Researcher: An arginine on a helix of the target, an HTH cro/C1-type domain-containing protein, lies among acidic neighbours and faces an antibody Fv.

The target is: MAIRISLDEVMERSGVSVSGLAERIGITAANLSILKNNRARAVRFSTLSAICRELGCQPGDLLRFVPDAEGPQVGGAEDGD

The starting Fv is: VH: EVQLVESGGGLVKPGGSLRLSCAASGFTLSEHHMSWVRQTPEKRLEWVATIIAYGDTRYFPDSVQGRFTISRDNAKNSLYLQMNSLRAEDTAVYYCARIYYRPFESYFDSWGQGTTVTVSS VL: DIVMTQTPLSLSVTPGQPASISCKSSQSLVSSYGRNYLNWYLQKPGQSPQLLIYLASKRASGVPDRFSGSGSGTDFTLKISRVEAEDVGVYYCLQTLRITTTFGGGTKVEIK

Here is the predicted structure of the unmutated complex.
């Protein structure tokens, strides 16, 4: 089973780049890209808080439980602290 | 019941300044993206400012960038538009509007009645 | 900026007849996830704008089913299957693909 993050669409609509958002929230562009592409195994609450403040959303707008009907998802890297 | 009430419109000369207010009731203003949208005498609608929920990020079109500022006062549950260096083309009815915003949908879901700004010599 | 072009500028309709309004954008309004961020509003005389359609085709709560939206990408249509007297006003399309939203020029609908 997988938790997915819906950053791509919110960033697209806000007109923010990966590098721009990463700078404003204090993580590397590489680590934000890992999070955005759903490859992260974890995200810090501080990172979620910074994203929500910058994009004007709630954590529940970003995080969804998506059951894997075919099997487990491959784990990802840590978030970009 | 959600209500938005604009005030502060009036007659002002080119180059002047004006501050519009929007009093919100029935919801917490800081929890929503809030916008000012204006309607010209020709009935064109133009978006002029947005402040995002929870934070201080603001957006403006090029036509008003550097001249207009949007802000809110959470204690008063009120939204403001500070308009400087006003021009004749800024003449319009100004609406305060609330945005229903989700990652996968958004729309203006509440509008005030509008306040009229006239910029004329 | 994403430019929104509405046609016609005005439309005079016999009651009970259909009406159709076109909206074209200078760029695709389809997000990376396949959603069309195009909304339709109606401003009745003396009122503020009211939402009719969002995501190109979804009717807002309380909107009669004679209103329908269609289209994708850059070409969108609002249809009124049978125009009624209460449908008079100015219709606007707008894109919300970007938070920096832009409106079409409006279409005045009146009864002849």
């Amino acid at each position: 089973m997988a938790i997915r993050i819906s950053l791509d669409e919110v960033m697209e609509r806000s007109g923010v780049s990966v590098s721009g958002l990463a700078e404003r929230i204090g993580i590397t562009a590489a680590n934000l890209s890992i999070l955005k592409n759903n490859r992260a195994r974890a995200v810090r609450f501080s990172t979620l808080s910074a994203i929500c403040r910058e994009l004007g959303c709630q954590p529940g707008d970003l995080l969804r439980f998506v059951p894997d009907a075919e099997g487990p998802q491959v784990g990802g890297a840590e978030d970009g602290d | 019941e959600v209500q938005l009430v604009e005030s502060g419109g009036g007659l002002v000369k080119p180059g002047g300044s004006l501050r519009l207010s929007c009093a919100a009731s029935g919801f917490t203003l800081s929890e929503h993206h809030m916008s000012w949208v204006r309607q010209t005498p020709e009935k064109r609608l133009e978006w002029v400012a947005t402040i995002i929920a929870y934070g201080d990020t603001r957006y403006f079109p090029d036509s008003v960038q550097g001249r207009f500022t949007i802000s809110r006062d959470n204690a008063k549950n009120s939204l403001y538009l500070q308009m400087n260096s006003l021009r004749a083309e800024d003449t319009a009815v100004y609406y305060c509007a609330r945005i229903y915003y989700r990652p996968f949908e958004s729309y203006f879901d509440s509008w005030g009645q509008g306040t009229t700004v006239t910029v004329s010599s | 900026d994403i430019v929104m072009t509405q046609t016609p500028l005005s439309l005079s309709v016999t009651p009970g007849q259909p009406a159709s309004i076109s909206c074209k954008s200078s760029q695709s309004l389809v997000s990376s996830y396949g959603r069309n961020y195009l909304n339709w509003y109606l401003q009745k005389p003396g009122q503020s704008p009211q939402l009719l359609i969002y995501l190109a085709s979804k009717r807002a709560s309380g909107v009669p089913d004679r209103f329908s939206g269609s289209g994708s990408g850059t070409d969108f249509t609002l249809k009124i299957s049978r125009v009624e007297a209460e449908d008079v006003g100015v219709y606007y399309c707008l894109q919300t693909l970007r938070i920096t939203t832009t409106f079409g020029g409006g279409t005045k609908v009146e009864i002849k």

Numbering is sequential along each chain. How does the Fv sit?

Modeller: That arginine, target R13, meets CDR-H3 and VL. CDR-L1 faces target D8, E9 and E12, while CDR-H2 covers target R53 through Q58. All structures and outcomes here are computed, not measured.

Researcher: What does VH Y59E, in CDR-H2, do?

Modeller: It comes out behind in the prediction. The tyrosine hydrogen-bonds to the backbone of target S14, whereas the glutamate candidate has no reliable pose. Losing the ring or adding charge could be responsible.

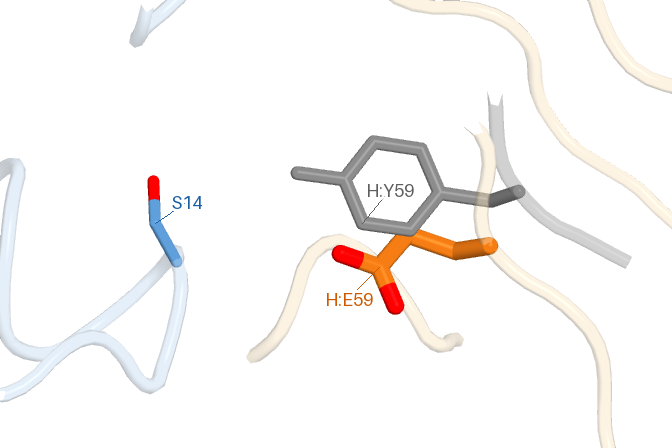
VH Y59E beside target S14, with the old side chain gray, the new one orange and target residues blue. Only one of the repeated predictions is pictured each time, with dashes for its possible hydrogen bonds; only those that persist from model to model count as bonds in the text.

Researcher: And VL Y37R, in CDR-L1?

Modeller: Predicted binding is about the same. Tyrosine hydrogen-bonds to target E9 and packs against E9 and R13. Arginine forms a salt bridge with E9 but brings positive charge near R13, so attraction and repulsion may cancel.

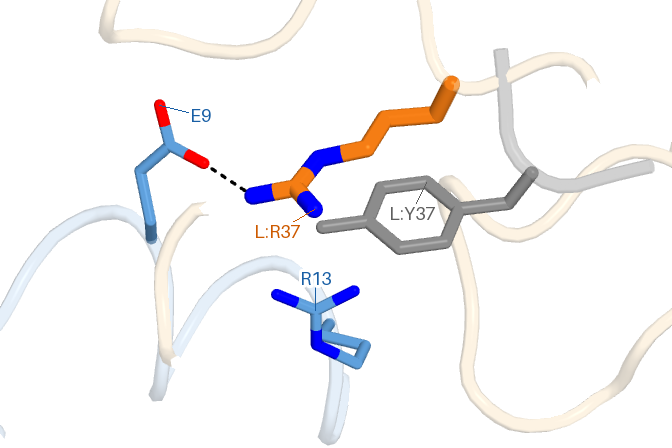
VL Y37R with target E9 and R13.

Researcher: What about VH Y59M + S106E, in CDR-H2 and CDR-H3?

Modeller: Predicted binding is far weaker. The substitutions remove the side chains that hydrogen-bond to target S14 and R13, respectively. Glutamate might seem a natural partner for R13, but the pose is too uncertain to show any pairing, and neither change can be singled out.

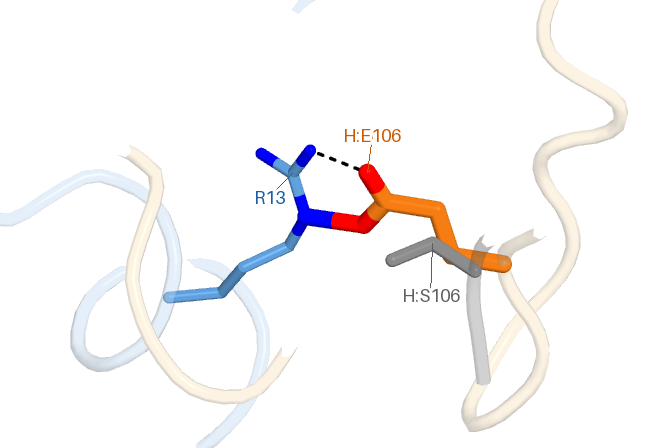
VH S106E with target R13.

Researcher: How does VH D56L fare in CDR-H2?

Modeller: It comes out level in the prediction. Neither aspartate nor leucine keeps a steady hold on the target, which probably explains the indifference.

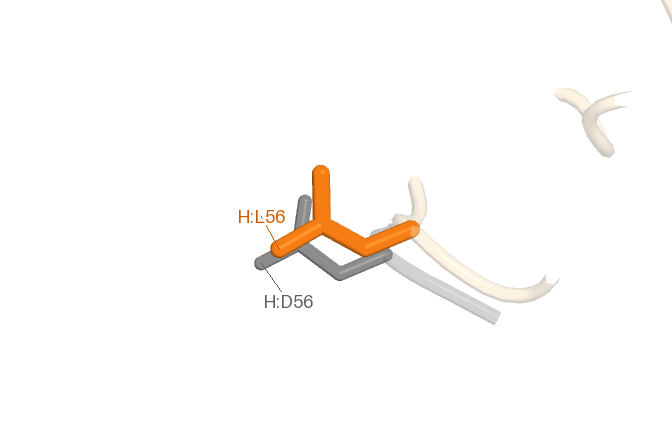
VH D56L, with no target residue near enough to draw.

Researcher: And VL S32T, in CDR-L1?

Modeller: The prediction hardly moves. Threonine retains a hydroxyl and, like serine, hydrogen-bonds to target E12 through both side chain and backbone. The parent sequence is still the starting Fv.

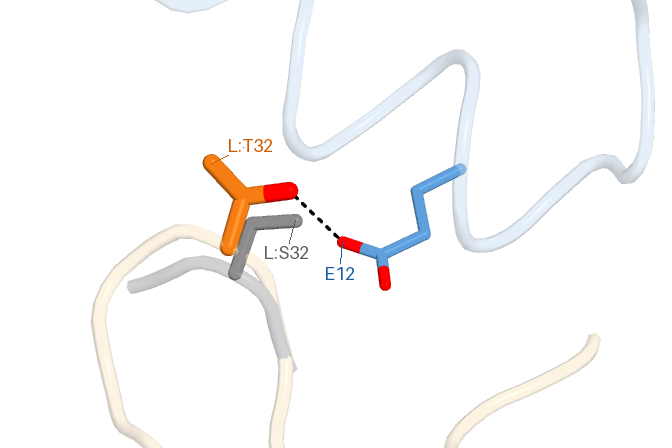
VL S32T with target E12.

Researcher: What happens with VH Y101W + VL Y33K, in CDR-H3 and CDR-L1?

Modeller: This candidate comes out ahead in the prediction and becomes the parent sequence. Tryptophan packs on target R13 as tyrosine does, with a broader ring. Lysine keeps the packing on target E9 and turns packing on D8 into a salt bridge, though it approaches the like-charged R4.

Elsewhere, VH T57 gains a hydrogen bond to the target E54 backbone, and the VL L97 backbone gains one to R13, while VH F104 loosens from target S6 and E9. Either substitution, or both, could supply the benefit.

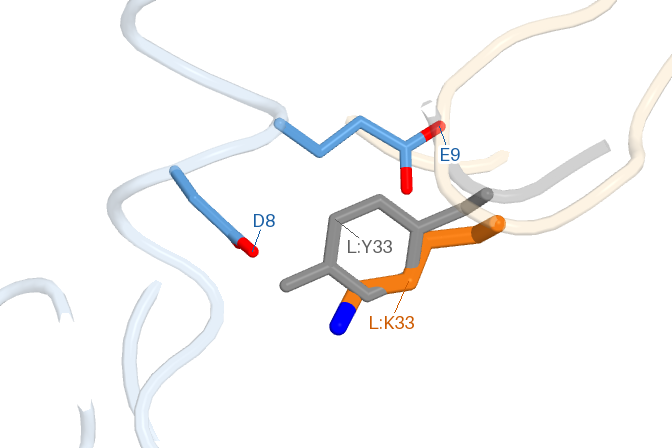
VL Y33K with target D8 and E9.

Researcher: What does VH Y54F do in CDR-H2?

Modeller: Predicted binding is essentially unchanged. Tyrosine packs on target G56 and Q58 and hydrogen-bonds to R53 and Q58, while phenylalanine only grazes Q58. The contacts don't explain why that costs so little.

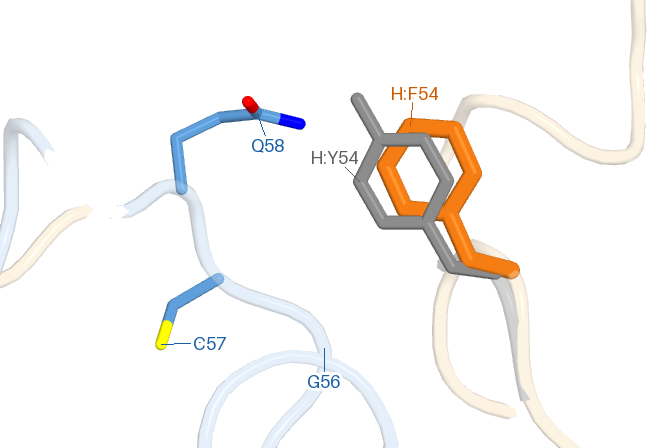
VH Y54F with target G56, C57 and Q58.

Researcher: And VH W101F + F104V, both in CDR-H3?

Modeller: The pair ties with the parent sequence in the prediction. The ring at VH 101 shifts its packing from target R13 to V10, and valine, like the phenylalanine it replaces, merely brushes the target. The recently gained VH T57 and VL L97 hydrogen bonds disappear, so they may not be essential.

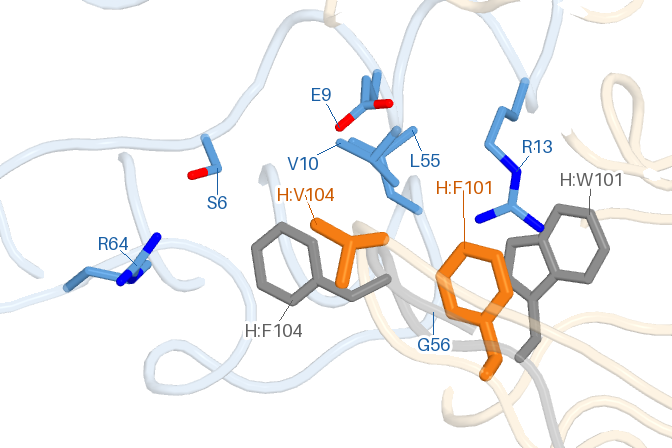
VH W101F + F104V with nearby target residues, including E9, V10 and R13.

Researcher: How about VH A53Q, in CDR-H2?

Modeller: Predicted binding is stronger, and the substitution joins the parent sequence. Alanine only packs on target G56; glutamine also hydrogen-bonds to its backbone. Glycine leaves the main chain accessible, which plausibly suits a long, polar partner. The gain comes despite losing the VL K33 salt bridge to target D8 and the VH Y54 hydrogen bond to target Q58.

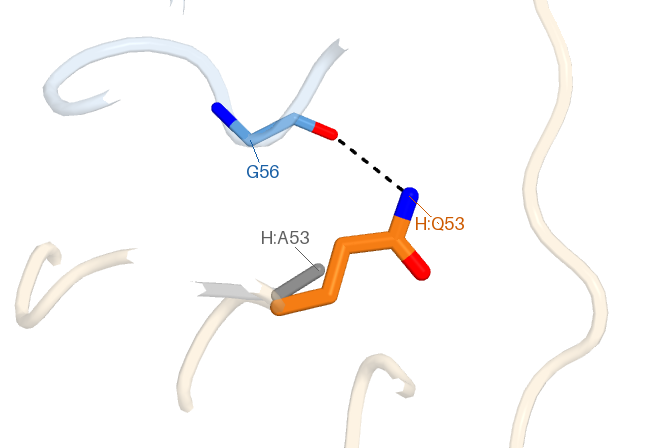
VH A53Q with target G56.

Researcher: What does VH Y54F do on this parent sequence?

Modeller: Again there is no real change in predicted binding. Both rings lie against target G56, C57 and Q58, so the hydroxyl appears dispensable.

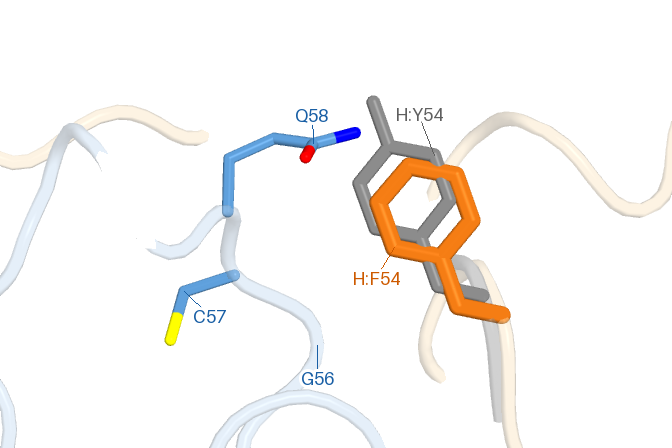
VH Y54F with target G56, C57 and Q58.

Researcher: And VL R35Y, in CDR-L1?

Modeller: It comes out even in the prediction. Arginine's salt bridge with target E9 gives way to a glancing contact, and VL S32 loses its hydrogen bonds to target E12. The contacts leave that tolerance unexplained, and arginine stays.

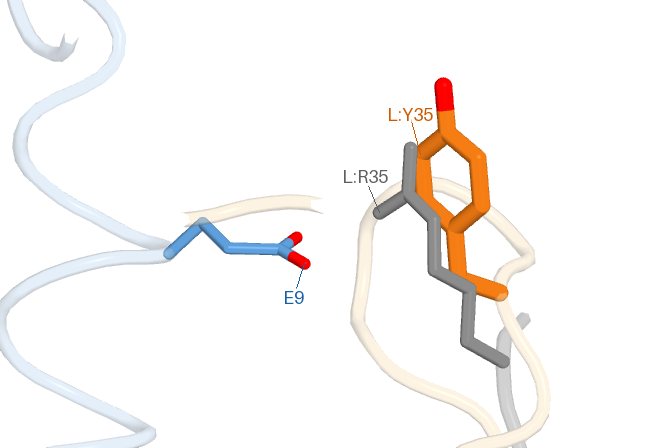
VL R35Y with target E9.

Researcher: What about VL R35Y + I99M, which adds a CDR-L3 change?

Modeller: That candidate falls far behind in the prediction. Tyrosine again gives up the salt bridge to target E9, while methionine keeps isoleucine's backbone-to-backbone hydrogen bond with target R13. Since R35Y alone is neutral, the loss points to I99M or the combination. Branched isoleucine may hold the loop in shape better, though the contacts don't show this.

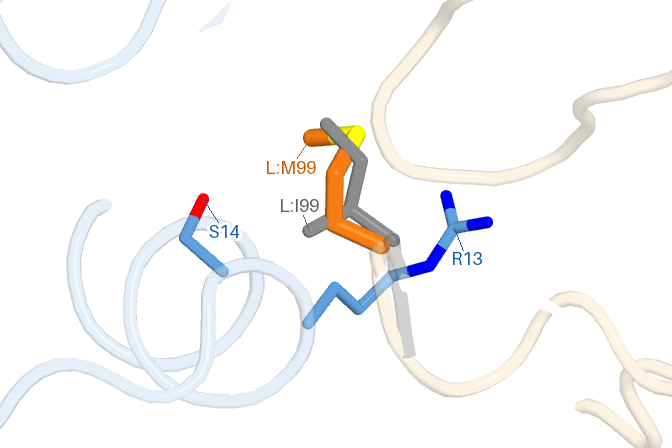
VL I99M with target R13 and S14, the old binder overlaid on the new pose.

Researcher: How does VH Y59I fare?

Modeller: Predicted binding is much weaker. Tyrosine only skims target S14 in this parent sequence, as does isoleucine. However, VH I52 loses its packing on target G56, and VH Y54 on C57 and Q58. Every candidate replacing this tyrosine falls behind, so it may help seat CDR-H2.

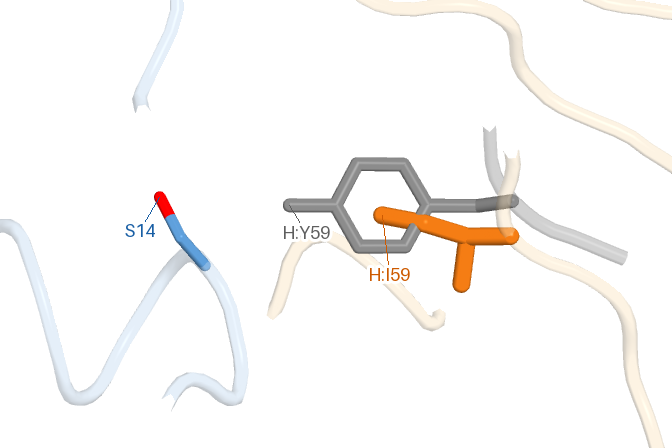
VH Y59I with target S14.

Researcher: And VH P103G, in CDR-H3?

Modeller: Little changes in predicted binding. Proline packs on target V10 and D61, and its backbone hydrogen-bonds to R13; glycine hardly reaches the target. VH R102 also loses its bonds to R13 and D61, while VL Y37 gains packing on target E9. This stretch of the loop may contribute less than its contacts suggest.

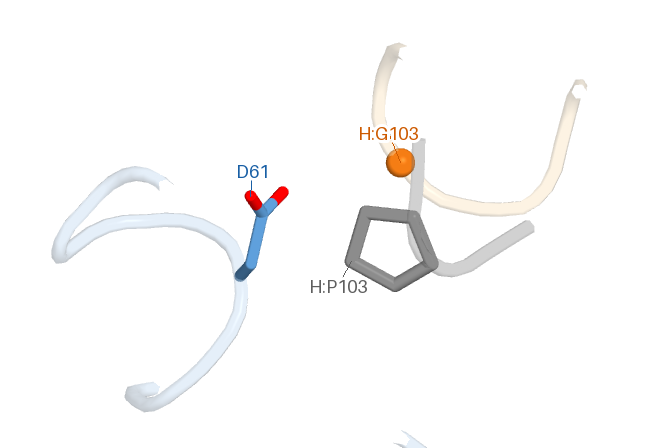
VH P103G with target D61, the old binder overlaid on the new pose.

Researcher: What does VH F104N do in the same loop?

Modeller: It comes out ahead in the prediction and is kept. Phenylalanine only grazes target R13, asparagine makes no lasting contact, and VH P103 loses its contacts with target V10, R13 and D61. None of that explains the gain. Perhaps a small polar residue suits an exposed position better than a poorly buried ring.

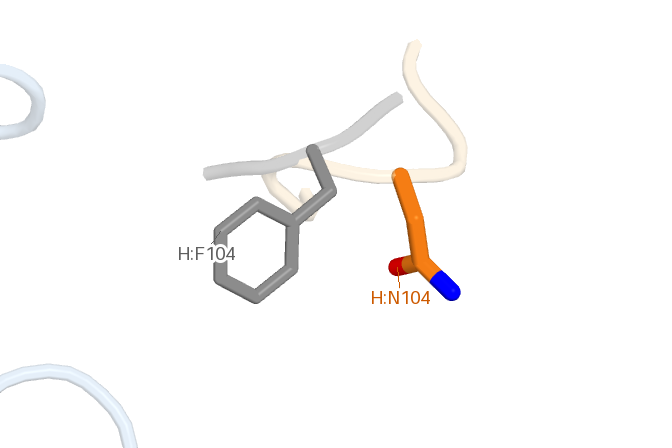
VH F104N, with no target residue near enough to draw.

Researcher: Which design is best overall?

Modeller: The one carrying VH A53Q + Y101W + F104N and VL Y33K. Its predicted binding is far stronger than the starting Fv's, with moderate confidence in the interface.

Its sequence is: VH: EVQLVESGGGLVKPGGSLRLSCAASGFTLSEHHMSWVRQTPEKRLEWVATIIQYGDTRYFPDSVQGRFTISRDNAKNSLYLQMNSLRAEDTAVYYCARIYWRPNESYFDSWGQGTTVTVSS VL: DIVMTQTPLSLSVTPGQPASISCKSSQSLVSSKGRNYLNWYLQKPGQSPQLLIYLASKRASGVPDRFSGSGSGTDFTLKISRVEAEDVGVYYCLQTLRITTTFGGGTKVEIK

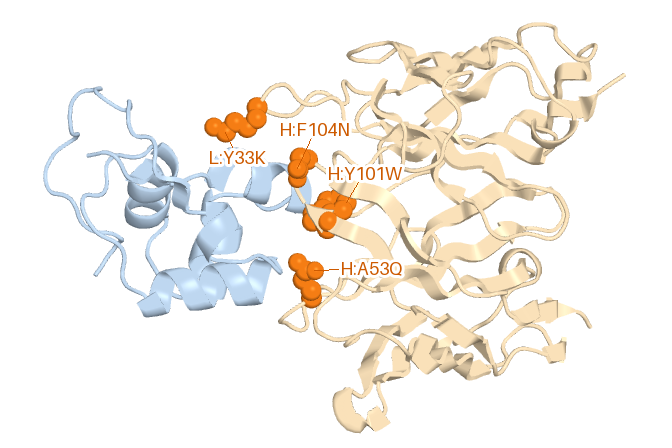
The final complex, with the target pale blue, the binder pale orange and side chains that differ from the start as orange spheres.

Researcher: What does this target want from a binder?

Modeller: The predictions favor surrounding target R13 with an aromatic ring at VH 101, a hydroxyl from VH S106 and backbone hydrogen bonds from CDR-L3. Target E9 and E12 suit the hydroxyls and positive charges of CDR-L1, although the individual salt bridges appear dispensable. Around target G56, the predictions favor glutamine at VH 53 to reach the backbone, with either tyrosine or phenylalanine at VH 54.

They also favor keeping tyrosine at VH 59 and, less certainly, isoleucine at VL 99, both beside target S14, and choosing asparagine over phenylalanine at VH 104. The main thing to avoid is replacing VH Y59. VL I99M and VH S106E also call for caution, though each appears only alongside another substitution.